Q: The target is a Deinococcus transcriptional regulator with an XRE-family helix-turn-helix domain, and the binder is an antibody Fv.

Target, possibly one domain of the protein: MAKAKEVKTLEEWRAHRGLTVQAMADAAGLTRGAMGDYIKGRKEPGIRLAYRIAGALGVDVTQIANWRPESGGERGSASEDLAAASR

Starting design: VH: QVQLQESGPGLVKPSGTLSLTCAVSGGSDDDIILYTWVRQPPGRGLEWIGEITSLGKTSYNPSLKSRVTISVDQSKSQFSLKLTSVTAADTAVYYCLRPDSDSLAWGQGTLVTVSS VL: DIQLTQSPSSLSASVGDRVTITCRASQSVSFALNWYQQKPGKAPKFLIFSGSFLFSGVPSRFSGGGSGTDFTLTISSLQPEDFATYYCQQTNSNYPTFGQGTKVEIK

Backbone model:
Amino acid sequence: MAKAKEVKTLEEWRAHRGLTVQAMADAAGLTRGAMGDYIKGRKEPGIRLAYRIAGALGVDVTQIANWRPESGGERGSASEDLAAASR
Amino acid sequence: QVQLQESGPGLVKPSGTLSLTCAVSGGSDDDIILYTWVRQPPGRGLEWIGEITSLGKTSYNPSLKSRVTISVDQSKSQFSLKLTSVTAADTAVYYCLRPDSDSLAWGQGTLVTVSS
Amino acid sequence: DIQLTQSPSSLSASVGDRVTITCRASQSVSFALNWYQQKPGKAPKFLIFSGSFLFSGVPSRFSGGGSGTDFTLTISSLQPEDFATYYCQQTNSNYPTFGQGTKVEIK
């Protein structure tokens, strides 16, 4: 398997998987409104929630474009640091 | 509430072209929409035919790729399937799908028979 | 091409039985596997997505498990309305494929 794993935004993954926002929300333990906020990029999840959302899509968190670090950037964005600290 | 309705000729002659349209009413106006066709020969399993995104990217079943075209007209809320050079093996119930943020609706299906 | 092979192709069971259907993929599909239920003359109905998540309105007696190449659909206590054909589907590739189906009949 030489190919890199495919990366898509949350909305692209939802469409590709043929899922409703409600189905994703249920799988991630969120309300529909909260899931919508993450899909539209109005909020960023903490690390545990990011894994639940990625799980609902059947992908790894690194395959979600919304949450990838920029090229050449360091890991540990402010939201990731806050999520780690709040565990 | 989204509704999907397949339409087109129910009988197609061998070597002819199968043409179906799926009319979509309602549904969310998502940024990314996936328009899909699936078929099921009578008494047999489901077979994915292909899809097109609202951005125009297509993906087709490799065994059908040379004969299939899927297109979308978002202004008419319709998408279509064309399958050329049909044989009896293409006899099936054809379903359209357009899942979106609020709906997982399948069309009710339409039987297309390929027979002389 | 990712081929999905379901086992068994058909089974007979009584109301109350525990039923397990397997789906084997010819190569890894990670967690990108769905399960559908189809009754005669009807379009398929979503049951399970991404290996193990239930769609809203699906009874809790249905469960999905597995990853990679080996997946299961389990009905913990078969009910009269569960007599149907069940299909797995992978969406890991740009060319989704379905298993051949498993028909569940009442004994």
């Amino acid at each position: 398997m030489a190919k890199a794993k495919e990366v898509k935004t949350l909305e692209e993954w939802r469409a590709h998987r043929g899922l409703t926002v409600q189905a994703m929300a249920d799988a991630a333990g969120l309300t529909r409104g909260a899931m919508g906020d993450y899909i539209k990029g109005r909020k960023e999840p903490g690390i545990r929630l990011a894994y639940r959302i990625a799980g609902a899509l059947g992908v790894d968190v690194t395959q979600i474009a919304n949450w990838r670090p920029e090229s050449g950037g360091e890991r540990g964005s402010a939201s990731e640091d806050l999520a780690a600290a709040s565990r | 509430q989204v509704q999907l309705q397949e339409s087109g000729p129910g009988l197609v002659k061998p070597s002819g072209t199968l043409s179906l349209t799926c009319a979509v009413s309602g549904g969310s106006d998502d940024d990314i929409i996936l328009y899909t066709w699936v078929r099921q020969p009578p008494g047999r399993g489901l077979e994915w035919i292909g899809e097109i995104t609202s951005l125009g990217k297509t993906s087709y079943n490799p065994s059908l790729k040379s004969r299939v075209t899927i297109s979308v007209d978002q202004s008419k809320s319709q998408f279509s399937l064309k399958l050329t050079s049909v044989t009896a093996a293409d006899t099936a119930v054809y379903y359209c799908l357009r899942p979106d943020s609020d709906s997982l609706a399948w069309g009710q299906g339409t039987l297309v028979t390929v027979s002389s | 091409d990712i081929q999905l092979t379901q086992s068994p192709s058909s089974l007979s069971a009584s109301v109350g039985d525990r039923v397990t259907i397997t789906c084997r993929a010819s190569q890894s599909v990670s967690f990108a596997l769905n399960w559908y239920q189809q009754k005669p003359g009807k379009a398929p109905k979503f049951l399970i997505f991404s290996g193990s998540f239930l769609f809203s309105g699906v009874p809790s007696r249905f469960s999905g498990g597995g990853s990679g190449t080996d997946f299961t659909l389990t009905i913990s206590s078969l009910q009269p309305e569960d007599f149907a054909t069940y299909y797995c589907q992978q969406t890991n590739s740009n060319y989704p494929t379905f298993g051949q189906g498993t028909k569940v009949e009442i004994k």

How does this design sit on the target?

A: All structures and outcomes here are computed predictions, untested by experiment. H: and L: mark the binder's heavy and light chains, each numbered sequentially; residues without a prefix are the target's.

The heavy chain rests against the helix around A15 and forms salt bridges with R14, R32 and K40. The light chain hydrogen-bonds to R17, while L:F49, L:F53 and L:F55 cover a hydrophobic patch including L19, A23, A27 and A56.

Q: What do H:S59N, H:S103G and L:P96K do?

A: H:S103 grazes T20, while H:S59 and L:P96 have no stable contact. The modelled interaction gets much stronger, and this variant becomes the parent sequence, the base for further mutations. L:K96 hydrogen-bonds to the H16 backbone, which proline cannot do, and H:D30 gains a salt bridge with R32. H:N59 and H:G103 make no lasting contact, so the lysine is a plausible contributor, though its effect is not isolated.

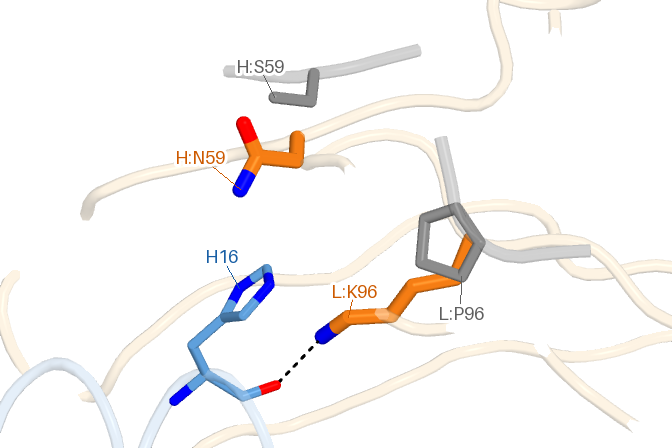
L:P96K and H:S59N are shown with H16, old side chains in gray, new ones in orange and target residues in blue. Dashes in these pictures mark polar contacts in a single prediction; the text follows the consensus of the predictions, so the two can differ.

Q: How about H:S101T, L:S30R and L:F55R?

A: H:S101 rests on Q22, L:S30 brushes G58, and L:F55 lies against L19. This time the modelled interaction gets weaker, so the parent sequence stays. H:T101 and L:R55 make only glancing contacts, and L:R30 pairs with D60 but sits near the positive K5. Lost packing and repulsion may outweigh the new salt bridge.

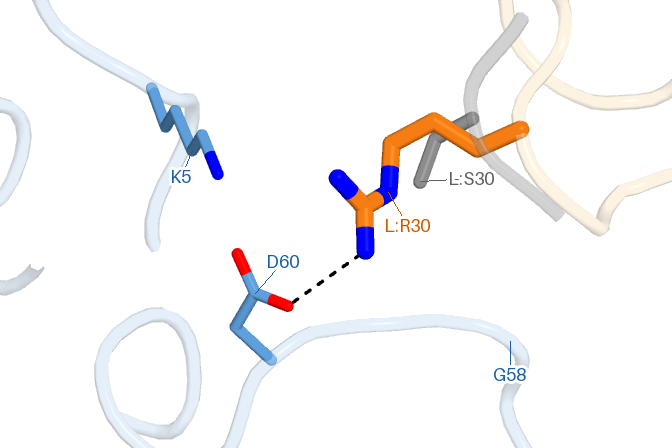
L:S30R is shown with K5, G58 and D60.

Q: What follows from H:D31G with L:A32N?

A: H:D31 pairs with K40 but lies near the negative E11; L:A32 skims R17 and G58. The pair makes the modelled interaction stronger, and both mutations are kept. L:N32 fits against R17 and G58, hydrogen-bonding to the former and the latter's backbone. H:G31 makes little contact, and H:D30 takes over K40 while giving up R32. Both the new bonds and relief of repulsion may help.

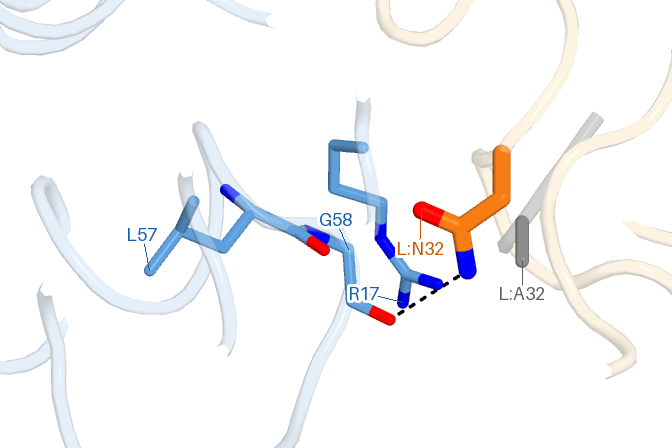
L:A32N is shown with R17, L57 and G58.

Q: And H:G31S with H:L34G?

A: Both original residues make light contact, H:G31 with E11 and R14, H:L34 with A15, H16 and G18. The modelled interaction gets much weaker, and the variant is dropped. It cannot be placed reliably on the target, so contacts offer no explanation. Perhaps glycine's flexibility or leucine's bulk supports the shape of CDR-H1.

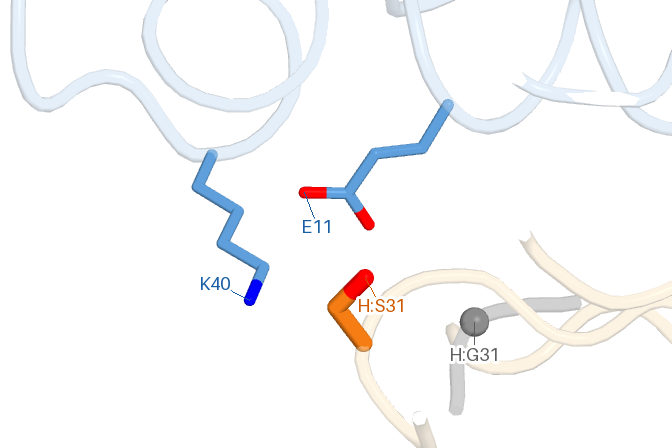
H:G31S is shown with E11 and K40.

Q: What happens with H:L104Y and L:N32R?

A: H:L104 grazes G18 and T20, while L:N32 bonds to R17 and G58. With these mutations the modelled interaction becomes far weaker, and neither is kept. No dependable binding position emerges. An arginine beside R17 could repel it, and either larger side chain could crowd the interface.

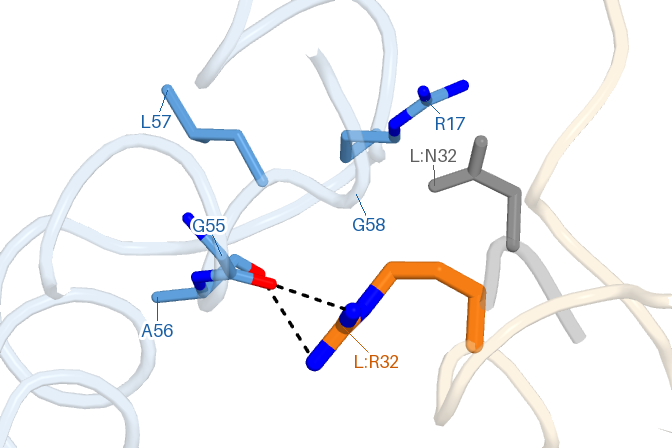
L:N32R is shown with R17 and the stretch from G55 to G58.

Q: What about H:P99V and L:T91D?

A: H:P99 sits against G18, and the L:T91 backbone hydrogen-bonds to H16 and R17. The modelled interaction grows much stronger, making this the parent sequence. L:D91 keeps the backbone bond to R17 and adds packing and a salt bridge with it. H:V99 reaches both G18 and L19, while L:F46 gains contact with L19 and L:F55 with A23. Charge pairing and fuller hydrophobic cover probably contribute, in unknown shares.

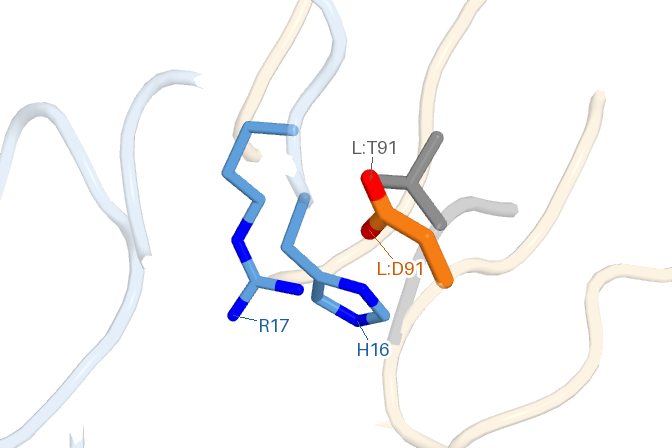
L:T91D is shown with H16 and R17.

Q: How do H:D100Y and L:S93R fare?

A: H:D100 bonds to R14 and L:S93 to H16, each through its own backbone. The modelled interaction stays about the same, and the parent sequence stands. H:Y100 only brushes R14, L19 and T20; L:R93 keeps the H16 bond but approaches the positive K3. Neither original side chain seems essential.

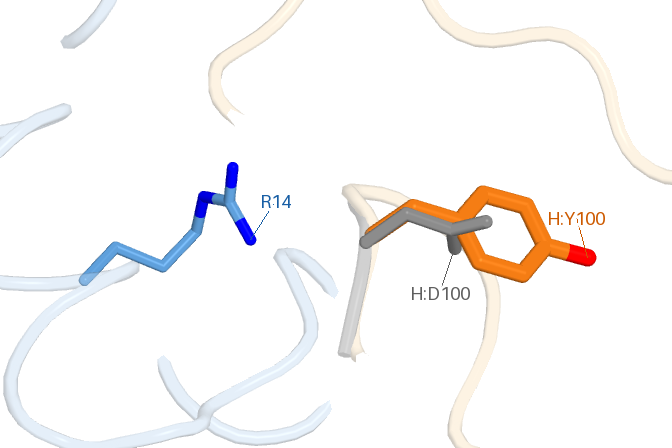
H:D100Y is shown with R14.

Q: And H:V99M with L:F55L?

A: H:V99 covers G18 and L19, and L:F55 covers L19 and A23. The result is a weaker modelled interaction, so both mutations are left behind. Methionine keeps valine's partners, but leucine loses L19 and scarcely reaches A23. Either the lost ring or a poorer fit of the long, flexible methionine could be responsible.

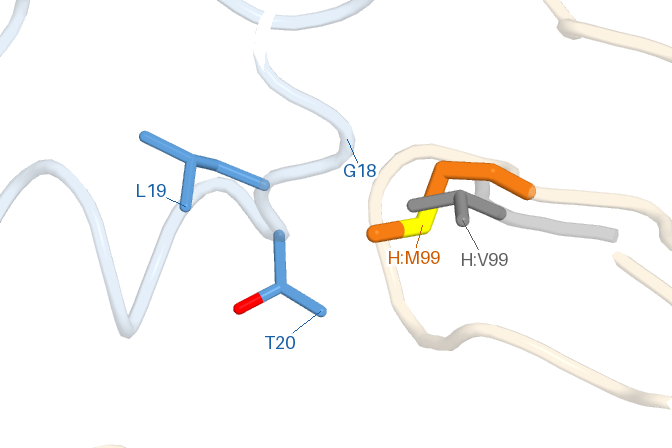
H:V99M is shown with G18, L19 and T20.

Q: What if H:V99P and L:K96P restore the starting prolines, alongside L:F55Y?

A: H:V99 and L:F55 both contact L19, and L:K96 bonds to the H16 backbone. The modelled interaction gets far weaker, and the parent sequence is retained. The variant's placement is too uncertain to read contacts from. Undoing parts of two earlier gains is a likely cause, though tyrosine's hydroxyl may also suit the hydrophobic patch poorly.

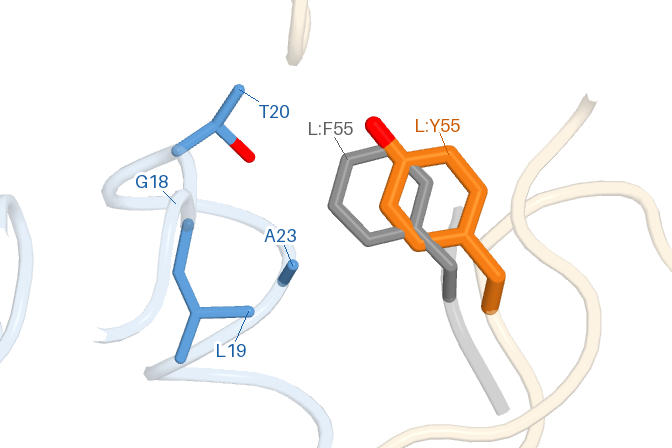
L:F55Y is shown with G18, L19, T20 and A23, the variant overlaid on the parent sequence's pose.

Q: What comes of L:N32L and L:F53W?

A: L:N32 hydrogen-bonds to R17 and G58; L:F53 lies across A27, G55 and A56. Together the mutations weaken the modelled interaction and are discarded. Leucine keeps the packing, but its side chain cannot hydrogen-bond. Tryptophan shifts to D26 and A27, and L:S50 loses its bond to A56. The missing polar contacts plausibly matter.

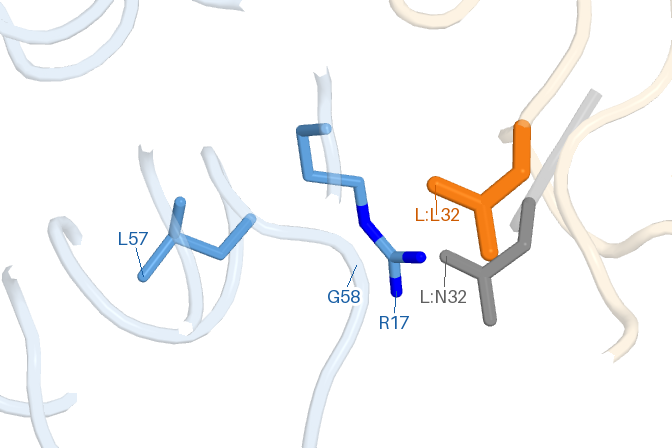
L:N32L is shown with R17, L57 and G58.

Q: How about H:L34M, H:D100K and L:N94R?

A: H:L34 skims A15 and G18, the H:D100 backbone bonds to R14, and L:N94 grazes H16. The modelled interaction comes out much weaker, so none is adopted. The mutated positions keep similar contacts, but H:D102 loses its salt bridge with R32. Added positive charge may be unwelcome on this arginine-rich surface; contacts alone hardly explain so large a drop.

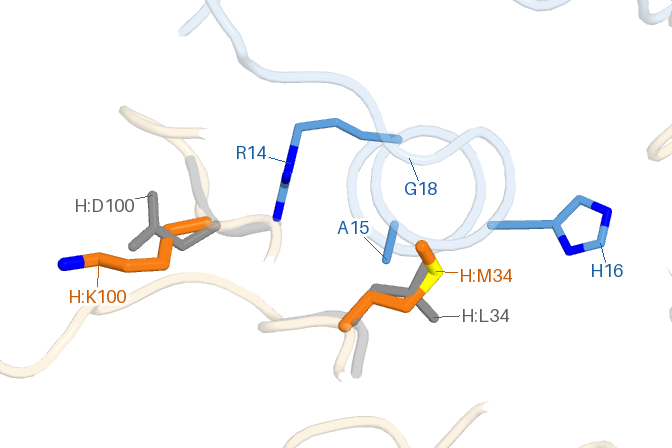
H:D100K and H:L34M are shown with R14, A15, H16 and G18.

Q: And H:D100L with L:N94H?

A: Again, H:D100 has a backbone bond to R14 and L:N94 lightly touches H16. The modelled interaction is essentially unchanged, and the parent sequence stays. H:L100 loses that bond, H:S101 gains one to R14, and L:H94 still brushes H16. One bond may compensate for the other.

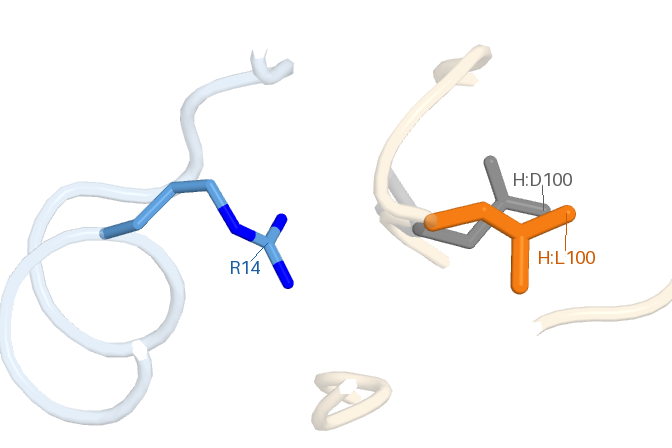
H:D100L is shown with R14.

Q: What do H:L34H and L:F49W do?

A: H:L34 just reaches A15 and G18, while the framework residue L:F49 rests on L19, A23 and A27. They make the modelled interaction much weaker and are not kept. Histidine presses against A15 and H16, and tryptophan trades A23 for A56. H:V99 and L:F46 both lose L19, and L:F53 loses G55, suggesting that the new rings disturb neighboring packing.

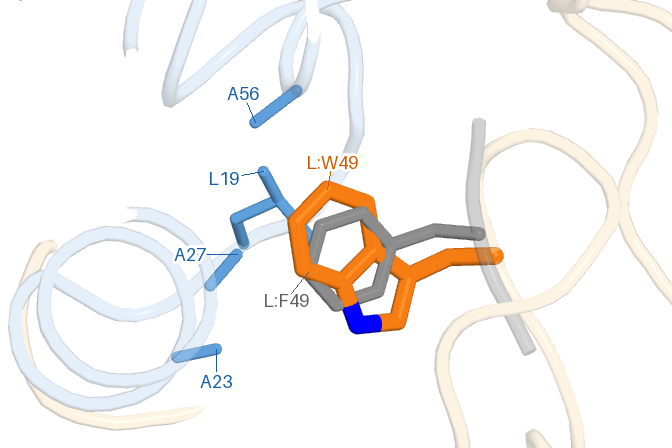
L:F49W is shown with L19, A23, A27 and A56.

Q: What happens with L:S50T, L:D91Y and L:N94D?

A: L:S50 bonds to the A56 backbone, L:D91 pairs with R17, and L:N94 skims H16. Here the modelled interaction gets weaker, leaving the parent sequence in place. Threonine preserves the bond. Tyrosine contacts R17 without a salt bridge, L:N32 loses its packing there, and L:D94 lies near the negative E6. Poorer charge matching is a reasonable explanation.

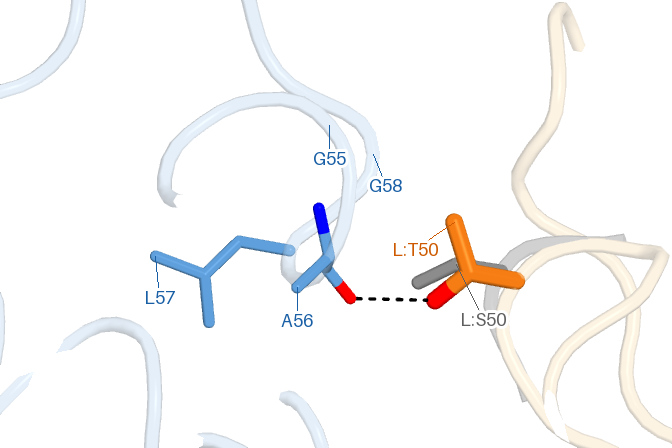
L:S50T is shown with G55, A56, L57 and G58.

Q: How do H:V99I, H:D100L and L:S50G turn out?

A: H:V99 contacts G18 and L19, H:D100 bonds to R14, and L:S50 bonds to A56. The modelled interaction weakens, and the variant is set aside. Isoleucine keeps only G18, glycine has no stable contact, and H:S101 again bonds to R14 in place of H:L100. Since H:D100L appears tolerated in another variant, suspicion falls on the other mutations.

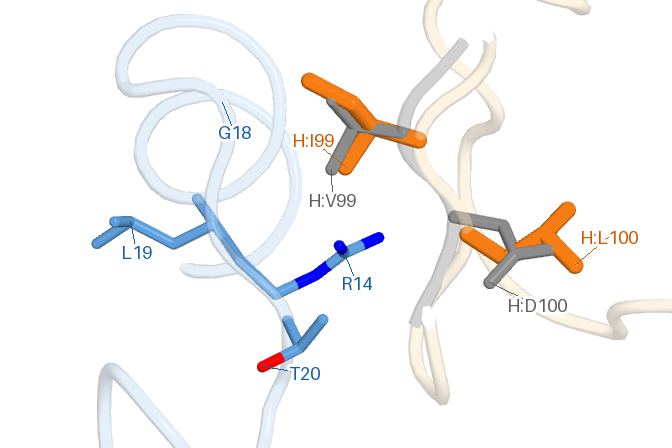
H:V99I and H:D100L are shown with R14, G18, L19 and T20.

Q: What about H:L34F, L:N32Y and L:N94L?

A: L:N32 bonds to R17 and G58, H:L34 brushes A15 and G18, and L:N94 grazes H16. A far weaker modelled interaction results, so the parent sequence holds. H:F34 settles against A15, H16 and G18, and L:L94 against K3. L:Y32 contacts R17 and L57 without asparagine's hydrogen bonds, and L:F46 loses L19. Extra bulk apparently cannot replace a precise polar fit.

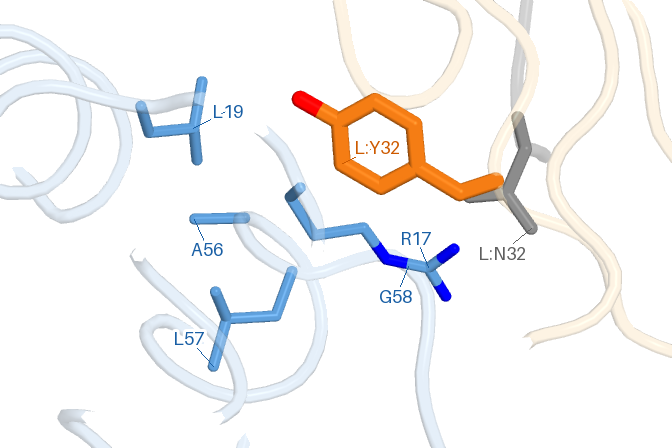
L:N32Y is shown with R17, L19, A56, L57 and G58.

Q: And H:D102N with L:F55L?

A: H:D102 forms a salt bridge with R32, and L:F55 covers L19 and A23. The modelled interaction holds roughly level, and the mutations are not carried forward. H:N102 hydrogen-bonds to R32, so a charge there may be dispensable. L:L55 again only skims A23. Its apparent tolerance here points toward H:V99M in their earlier pairing, although neither is tested alone.

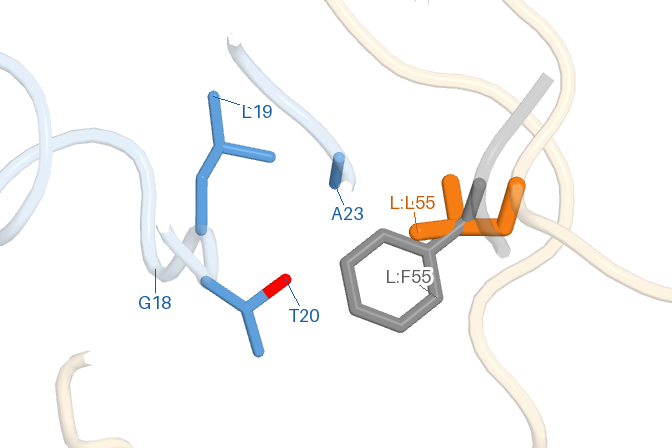
L:F55L is shown with G18, L19, T20 and A23.

Q: Which design is best overall?

A: It is the parent sequence carrying H:D31G, H:S59N, H:P99V, H:S103G, L:A32N, L:T91D and L:P96K. Its modelled interaction is much stronger than the starting design's, and its interface is confidently predicted.

Final design: VH: QVQLQESGPGLVKPSGTLSLTCAVSGGSDDGIILYTWVRQPPGRGLEWIGEITSLGKTNYNPSLKSRVTISVDQSKSQFSLKLTSVTAADTAVYYCLRVDSDGLAWGQGTLVTVSS VL: DIQLTQSPSSLSASVGDRVTITCRASQSVSFNLNWYQQKPGKAPKFLIFSGSFLFSGVPSRFSGGGSGTDFTLTISSLQPEDFATYYCQQDNSNYKTFGQGTKVEIK

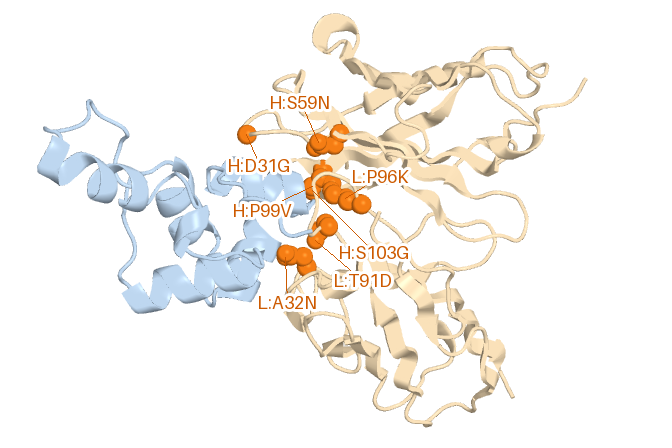
The whole final complex is shown with the target pale blue, the binder pale orange and side chains that differ from the start as orange spheres.

Q: What does this target want from a binder?

A: The predictions favor compact polar partners around R17: an aspartate at L:91 for its charge, and an asparagine at L:32 that also reaches the G58 backbone. They also favor hydrogen-bond donors facing exposed backbone, with L:K96 at H16 and L:S50 at A56.

The patch around L19 appears to want closely fitted hydrophobic side chains, supplied by H:V99, L:F46, L:F49, L:F53 and L:F55, although leucine may serve at L:55. Elsewhere, H:I32 lies along the helix at E11, E12 and A15, H:S101 pairs backbones with V21, H:D30 meets K40, and H:D102 or an asparagine meets R32. H:100 seems to accept uncharged replacements.

The predictions argue against replacing L:N32 or H:L34, enlarging L:F49 or L:F53 to tryptophan, and placing like charges near each other across the interface. Because every variant combines mutations, these preferences for individual positions remain inferences.